An acidic surface interrupted by nonpolar side chains poses a chemical problem: a binder must cover the greasy parts without stripping water from carboxylates that it cannot pair. An antibody Fv meets such a site on NADH:ubiquinone oxidoreductase subunit AB1b. Every structure here is a prediction, and each mutation's effect is deduced from a computed assessment of the interface, not from measurement.

Target sequence: MCRKIPSVGVLCRQYGDLPPLTLETIKERVMYVLKLYDKINPEKLQTSSHFMKDLGLDSLDQVEIIMAMEDEFGFEIPDAEAEKLMTPEEIVQYIADKKDVYE

Starting Fv: VH: EVQLQQSGAELVKPGASVKLSCKASGYTKDLRVAHWVKQRPGQGLEWIGLIYLNIGLTYYNEKFKTRATLTVDKSSSTAYMQLSSLTSEDSAVYYCARRAGGGGSRYLDVWGTGTTVTVSS VL: QIVLTQSPALMAASPGEKVTITCSVSSSDSDSYLHWYQQKSETSPKPWIYGTSNLASGVPIRFSGSGSGTSYSLTISSLEAEDAATYYCQQRYEYPRTFGGGTKLEIK

H: and L: mark the antibody's heavy and light chains, and unprefixed residues belong to the target. Numbering is sequential along each chain. Each candidate is made from, and compared with, the working design, meaning the best so far.

## Candidate 1

Problem: What does H:Leu57→Lys do in CDR-H2?

Solution: It is computed to be unfavorable and is dropped. The leucine lies against Arg13, Val33 and Leu36, whereas the lysine variant has no reliable pose. A positive charge probably suits neither the nonpolar pair nor the arginine.

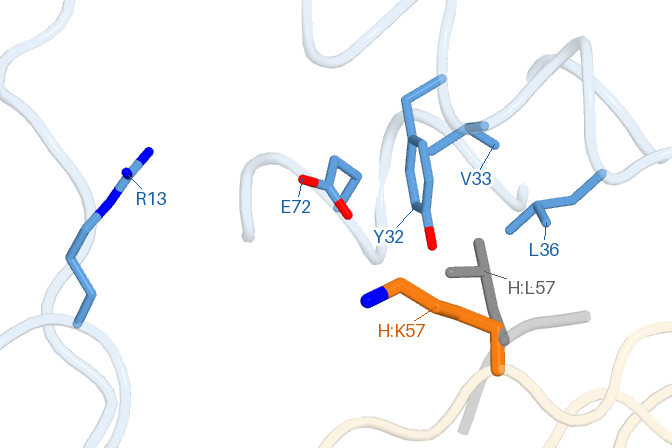
H:Leu57→Lys near Arg13, Val33 and Leu36, with the old side chain gray, the new one orange and target residues blue. Each close-up shows one of several predicted models, with close polar atoms joined by dashes; the description keeps to bonds found in a majority of the models.

## Candidate 2

Problem: How does H:Leu50→Phe, also in CDR-H2, fare?

Solution: The computed effect is strongly unfavorable, so leucine stays. It only grazes Asp71, yet with phenylalanine the complex cannot be modelled with confidence. So faint a contact explains little, though the rigid ring may crowd its neighbors.

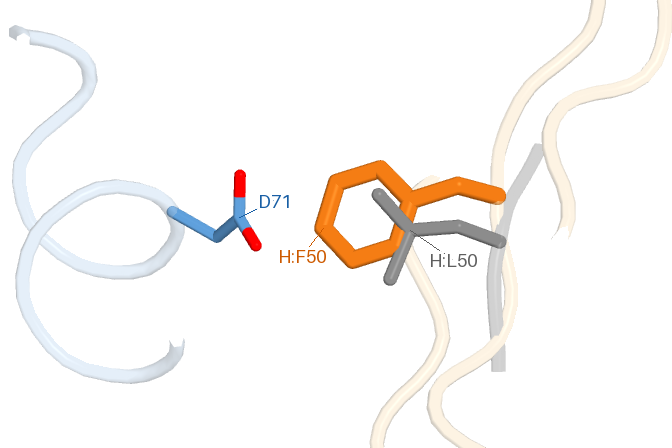
H:Leu50→Phe beside Asp71.

## Candidate 3

Problem: What follows from H:Gly104→Asp in CDR-H3?

Solution: This mutation is computed to be favorable and enters the working design. Glycine scarcely reaches Asp79, while the aspartate hydrogen-bonds to it through its own backbone. H:Val33 and H:Tyr52 gain packing on Met67, and H:Asn54 on Glu64, although L:Tyr95 leaves Gly74. Since an added acid hardly complements Asp79, the benefit may come from how the loop settles.

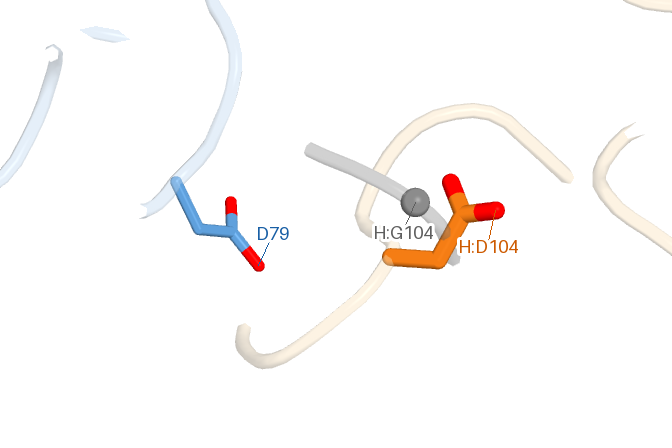
H:Gly104→Asp beside Asp79.

## Candidate 4

Problem: What is the effect of L:Glu94→Tyr in CDR-L3?

Solution: It is computed to be neutral, and the working design stands. Neither side chain holds a lasting contact with the target, so the ring has no evident partner. L:Arg92 gains a salt bridge with Glu70, to no net benefit.

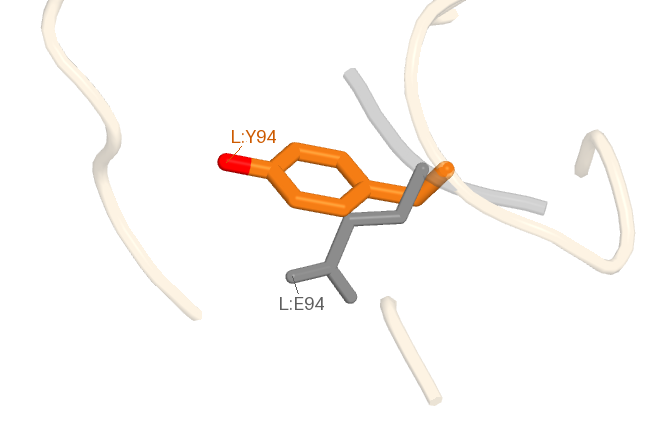
L:Glu94→Tyr, with no target residue close enough to draw.

## Candidate 5

Problem: How does H:Asn54→Val + L:Arg92→Lys + L:Tyr95→Ile, spanning CDR-H2 and CDR-L3, compare?

Solution: The set is computed to be highly unfavorable and is discarded. In the working design, H:Asn54 rests on Tyr37 and hydrogen-bonds with Asp38 and Glu64, L:Arg92 pairs with Glu76, and L:Tyr95 packs on Tyr15 and hydrogen-bonds to Asp71. The variant yields no trustworthy pose, and the blame cannot be divided among its mutations.

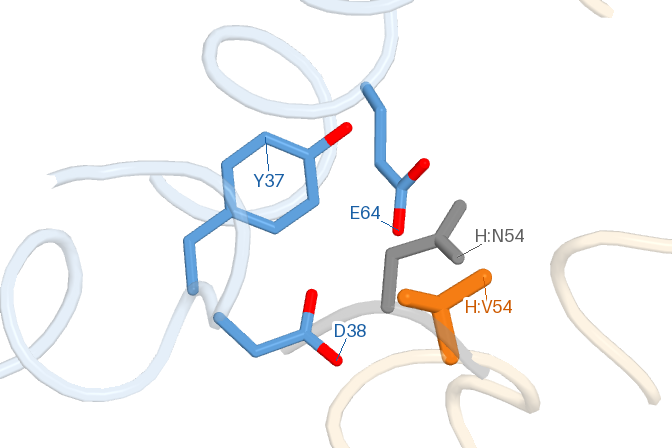
H:Asn54→Val near Tyr37, Asp38 and Glu64.

## Candidate 6

Problem: What happens with H:Asn54→Arg + H:Leu57→Lys + L:Arg97→Tyr, in the same two loops?

Solution: Computed to be strongly unfavorable, this candidate is set aside. No dependable pose emerges. The mutations replace the asparagine that bonds to Glu64, the leucine covering Val33 and Leu36, and the arginine paired with Asp71. H:Leu57→Lys is already unfavorable alone and probably contributes, but the other shares are unknown.

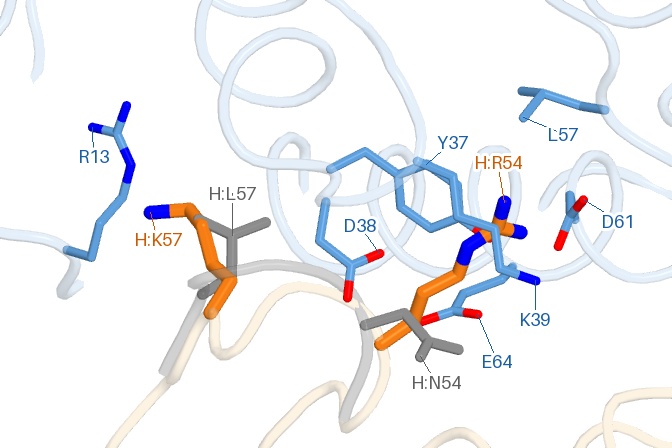
H:Asn54→Arg + H:Leu57→Lys laid onto the earlier design's pose, near Arg13, Tyr37, Asp38 and Glu64.

## Candidate 7

Problem: Where does H:Leu57→Ile in CDR-H2 lead?

Solution: The computed effect is negligible, and leucine is retained. Isoleucine keeps the packing on Leu36 but lets go of Val33. Together with the lysine result, this suggests that nonpolar character matters more here than exact branching.

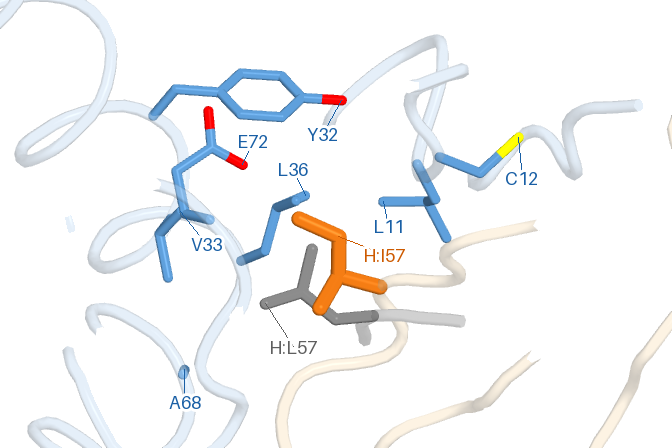
H:Leu57→Ile near Val33 and Leu36.

## Candidate 8

Problem: What does H:Asn54→Tyr do in CDR-H2?

Solution: It comes out neutral in the computation and is not adopted. Tyrosine gives up the asparagine's contacts with Glu64, but still packs on Tyr37 and keeps the backbone-to-backbone hydrogen bond with Asp38. That bond needs no particular side chain, which may explain the tolerance.

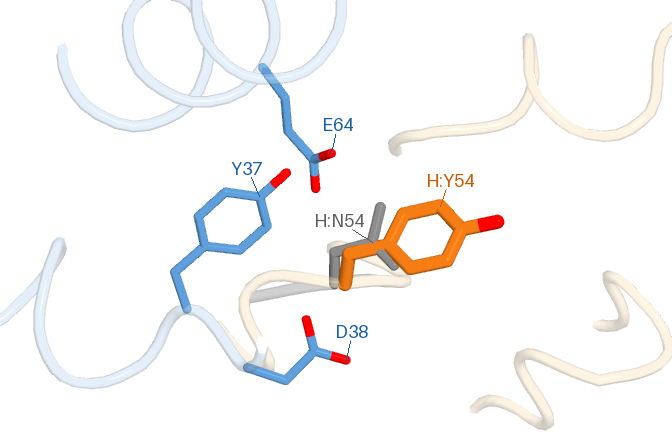
H:Asn54→Tyr near Tyr37, Asp38 and Glu64.

## Candidate 9

Problem: How does L:Tyr95→Ser in CDR-L3 turn out?

Solution: It is computed to make little difference, so tyrosine remains. The ring packs on Tyr15 and Asp71 and hydrogen-bonds to the latter, while serine merely brushes Gly74. Some heavy-chain packing on Met67 and Glu64 also goes. A new salt bridge from L:Arg92 to Glu70 may compensate, but the contacts do not fully explain the result.

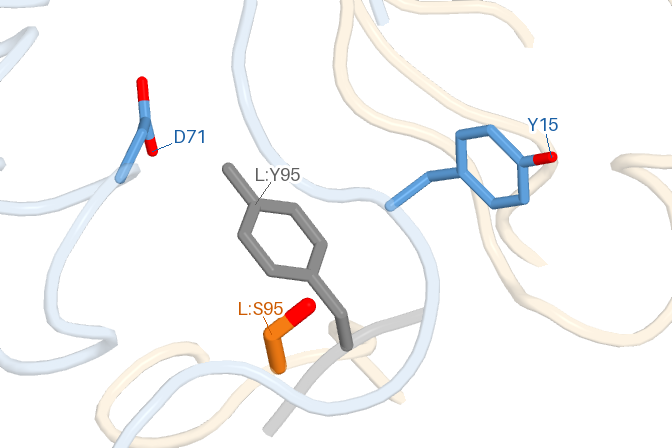
L:Tyr95→Ser near Tyr15 and Asp71.

## Candidate 10

Problem: What comes of L:Arg92→Leu in CDR-L3?

Solution: The mutation is computed to be neutral and is passed over. Arginine lies against Glu76 and forms a salt bridge with it, whereas leucine finds no stable partner. Perhaps the ion pair barely repays the cost of shedding water.

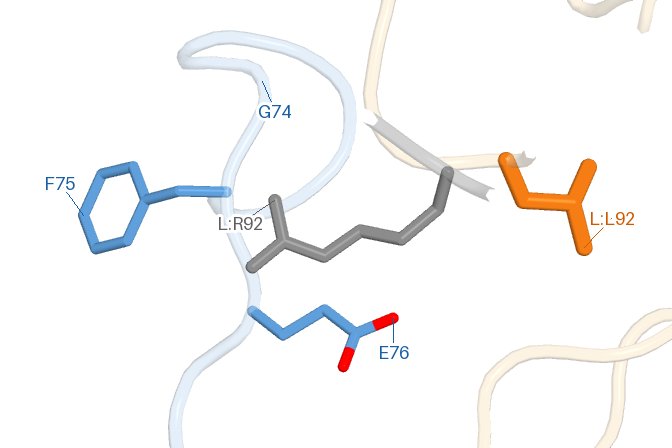
L:Arg92→Leu near Gly74, Phe75 and Glu76.

## Candidate 11

Problem: What is the result of H:Arg99→Leu in CDR-H3?

Solution: No appreciable change is computed, and arginine stays. Leucine loses the salt bridge with Glu70 but preserves packing on Met67, suggesting that the arginine's hydrocarbon stem does much of its work. Elsewhere, L:Tyr93 meets Phe75, L:Tyr95 leaves Tyr15, and H:Arg106 loses its hydrogen bond to the Ile77 backbone.

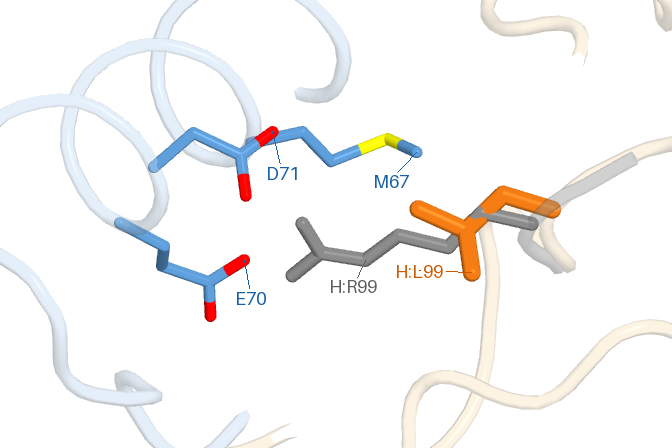
H:Arg99→Leu near Met67, Glu70 and Asp71.

## Candidate 12

Problem: How does H:Gly56→Leu in CDR-H2 fare?

Solution: It is computed to be favorable and joins H:Asp104 in the working design. Glycine offers only a backbone-to-backbone hydrogen bond with Leu36. Leucine keeps that bond and adds side-chain packing on the same residue. Covering more of this nonpolar patch plausibly outweighs the loss of H:Tyr59's contact with Arg13.

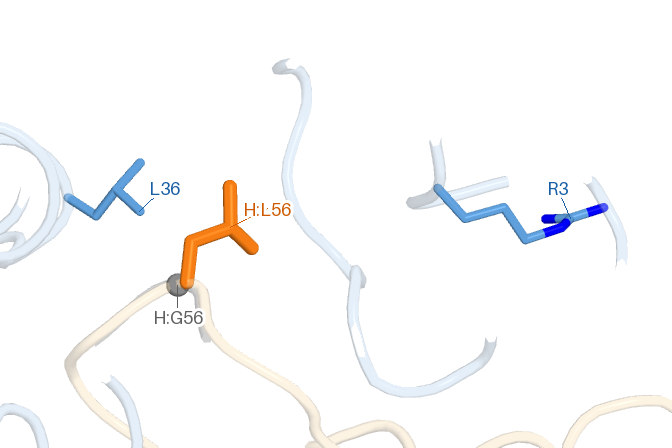
H:Gly56→Leu near Arg3 and Leu36.

## Candidate 13

Problem: What does H:Ile55→Val do next door?

Solution: The computed outcome is unfavorable, so isoleucine is kept. Both side chains touch Leu36, Tyr37 and Glu64, but valine is one carbon smaller and may fill the space less well. H:Arg32 also loses its hydrogen bond to Tyr37. Its move away from like-charged Lys39 and a new salt bridge from L:Arg92 to Asp71 evidently do not make up the difference.

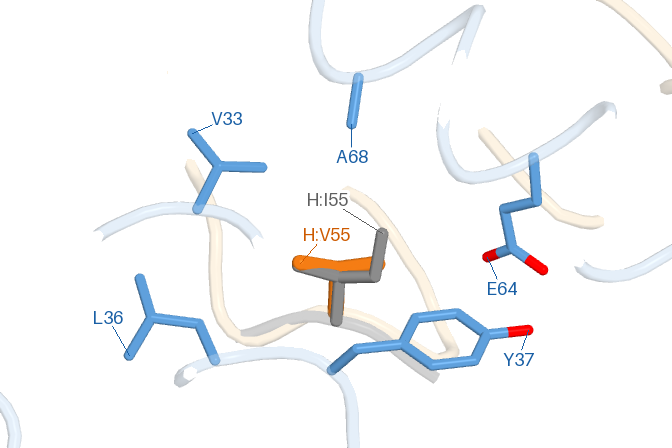
H:Ile55→Val among Leu36, Tyr37 and Glu64.

## Candidate 14

Problem: What follows from H:Asp104→Asn + L:Asp29→Glu + L:Arg92→Ser, across CDR-H3, CDR-L1 and CDR-L3?

Solution: Together they are computed to be unfavorable, and none is kept. H:Asp104 now sits close to like-charged Asp79, and asparagine removes that repulsion while only skimming Glu76. L:Glu29 loses a faint contact with Lys99, and L:Ser92 cannot form the salt bridge with Glu76. Hydrogen bonds from H:Tyr59 to Glu72 and from H:Arg106 to Ile77 also disappear. The cost may be distributed, since no single mutation is isolated.

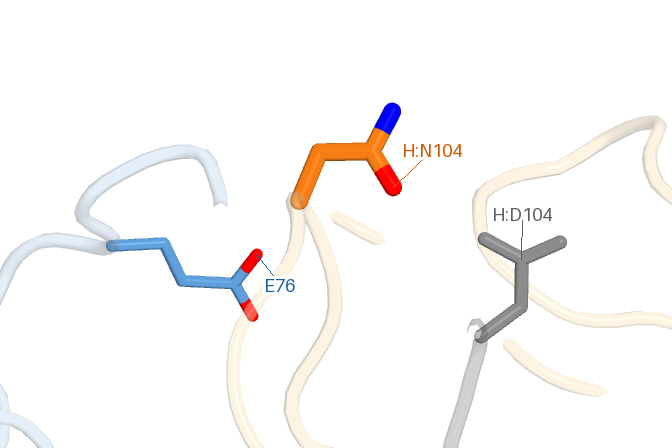
H:Asp104→Asn near Glu76, with the old binder laid onto the new pose.

## Candidate 15

Problem: How does H:Tyr27→Leu + H:Arg32→Gly + H:Tyr52→Met, in CDR-H1 and CDR-H2, compare?

Solution: A large unfavorable effect is computed, and the working design is unchanged. H:Leu27 no longer reaches Leu60. Glycine erases H:Arg32's salt bridges with Asp61 and Glu64, its packing on Leu60 and its hydrogen bond to Tyr37. H:Tyr52 lies along Glu64, Met67, Ala68 and Asp71 and hydrogen-bonds there, whereas methionine only packs on Asp71. The pose shifts, and H:Asn54 loses its backbone bond with Asp38. These losses probably outweigh new salt bridges to Asp71, though their separate costs are unknown.

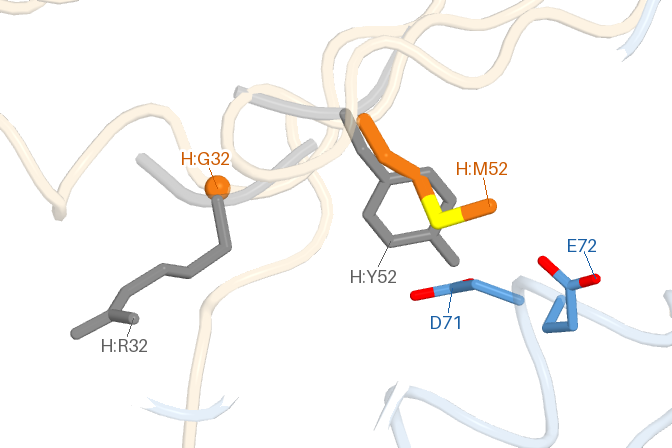
H:Tyr52→Met + H:Arg32→Gly, with Asp71 and Glu72 drawn and the old binder laid onto the new pose.

## Candidate 16

Problem: What is the effect of H:Leu53→Met + L:Asp31→Lys + L:Tyr93→Trp, in CDR-H2, CDR-L1 and CDR-L3?

Solution: This combination is computed to be unfavorable and is dropped. Before and after, these positions only graze the target, at Glu64, Lys98 and Gly74 respectively. H:Thr58 gains backbone bonds with Leu11 and Arg13, but H:Tyr52 loses its packing on Met67 and its bond to Ala68, and H:Arg106 stops packing on Asp79. The harm therefore seems indirect.

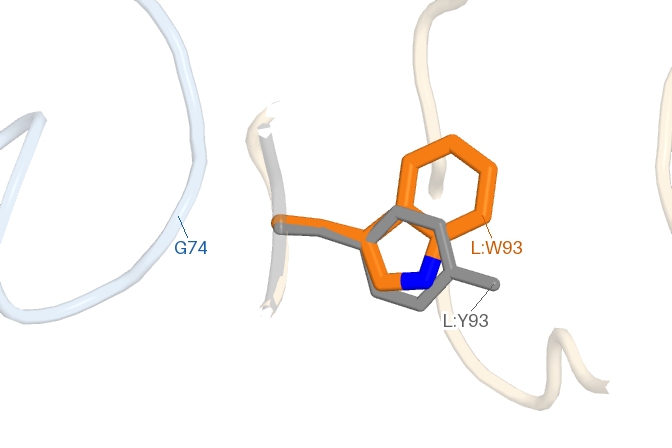
L:Tyr93→Trp near Gly74, with the old binder laid onto the new pose.

## Candidate 17

Problem: What happens with H:Arg32→Trp + H:Asn54→Arg + H:Ile55→Leu, in CDR-H1 and CDR-H2?

Solution: The trio is computed to be very unfavorable and is not carried forward. Tryptophan makes no lasting contact. H:Arg54 takes over H:Arg32's salt bridges with Asp61 and Glu64, but lacks the asparagine's backbone bond with Asp38. H:Leu55 retains only Tyr37, while H:Leu56 stops packing on Leu36 and H:Val33 on Met67. Restoring the charge pairs apparently cannot rescue the surrounding fit.

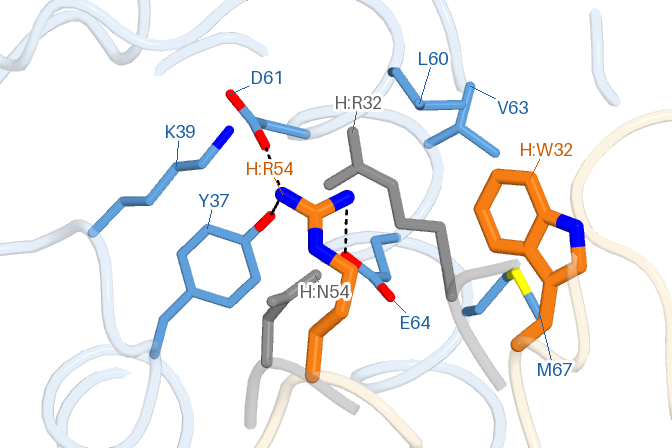
H:Asn54→Arg + H:Arg32→Trp near Tyr37, Leu60, Asp61 and Glu64.

## Candidate 18

Problem: How does L:Ser32→Asn + L:Glu94→Tyr + L:Pro96→Ile, in CDR-L1 and CDR-L3, turn out?

Solution: The set is computed to be favorable and becomes the working design. L:Asn32 packs on Glu76, where serine has no steady contact. L:Glu94 just brushes Gly74, but tyrosine settles against Tyr15, Glu72, Phe73 and Gly74 and hydrogen-bonds to the Glu72 backbone. H:Tyr59 loses its own bond to Glu72, while H:Arg106 and L:Arg92 gain contacts with Glu70.

Neither proline nor isoleucine at L:96 engages the target. Since L:Glu94→Tyr alone is neutral in an earlier working design, context seems to matter. Removing the proline may let the loop present the ring, but no candidate tests this separately.

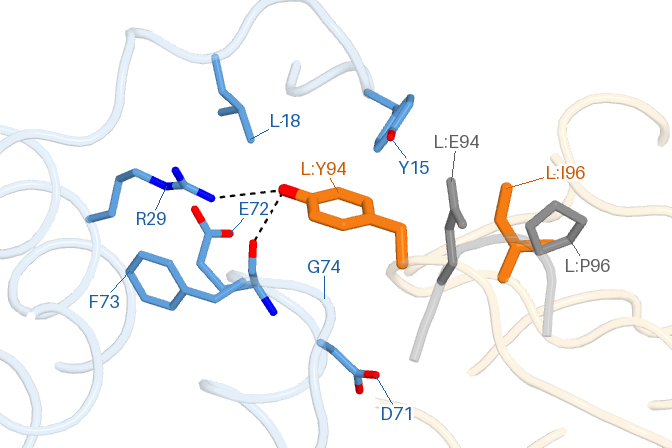
L:Glu94→Tyr + L:Pro96→Ile near Tyr15, Glu72, Phe73 and Gly74.

## The resulting design

Candidate 18 is the best overall, carrying H:Gly56→Leu + H:Gly104→Asp + L:Ser32→Asn + L:Glu94→Tyr + L:Pro96→Ile. It is computed to be far more favorable than the start, and its interface is predicted with confidence, although real binding is untested.

Final Fv: VH: EVQLQQSGAELVKPGASVKLSCKASGYTKDLRVAHWVKQRPGQGLEWIGLIYLNILLTYYNEKFKTRATLTVDKSSSTAYMQLSSLTSEDSAVYYCARRAGGGDSRYLDVWGTGTTVTVSS VL: QIVLTQSPALMAASPGEKVTITCSVSSSDSDNYLHWYQQKSETSPKPWIYGTSNLASGVPIRFSGSGSGTSYSLTISSLEAEDAATYYCQQRYYYIRTFGGGTKLEIK

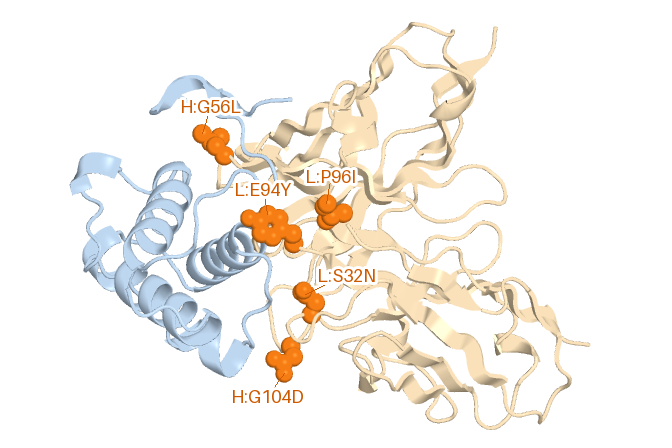
The whole final complex, with the target pale blue, the binder pale orange and side chains that differ from the start as orange spheres.

## What this target wants

The predictions favor nonpolar cover over Val33, Leu36 and Tyr37: isoleucine at H:55, leucine at H:56, and leucine or isoleucine at H:57, held alongside backbone hydrogen bonds to Leu36 and Asp38. They also favor keeping H:Arg32 against Asp61 and Glu64, and H:Tyr52 along Met67 and Ala68, although these are changed only in combinations.

Across the rest of the site, the best model pairs H:Arg106 with Glu70 and Asp79 and L:Arg97 with Asp71. It prefers aspartate to glycine at H:104, and places tyrosine at L:94 against Tyr15 and Phe73, accompanied by L:Asn32 and L:Ile96. Not every polar contact is needed, since H:54, H:99, L:92 and L:95 each tolerate a single substitution that removes one.

The predictions argue against lysine at H:57, phenylalanine at H:50, shrinking H:55 to valine, and combinations that disturb the packing of CDR-H1 and CDR-H2. Acidic as the site is, they favor close packing and backbone hydrogen bonds over simply adding positive charge.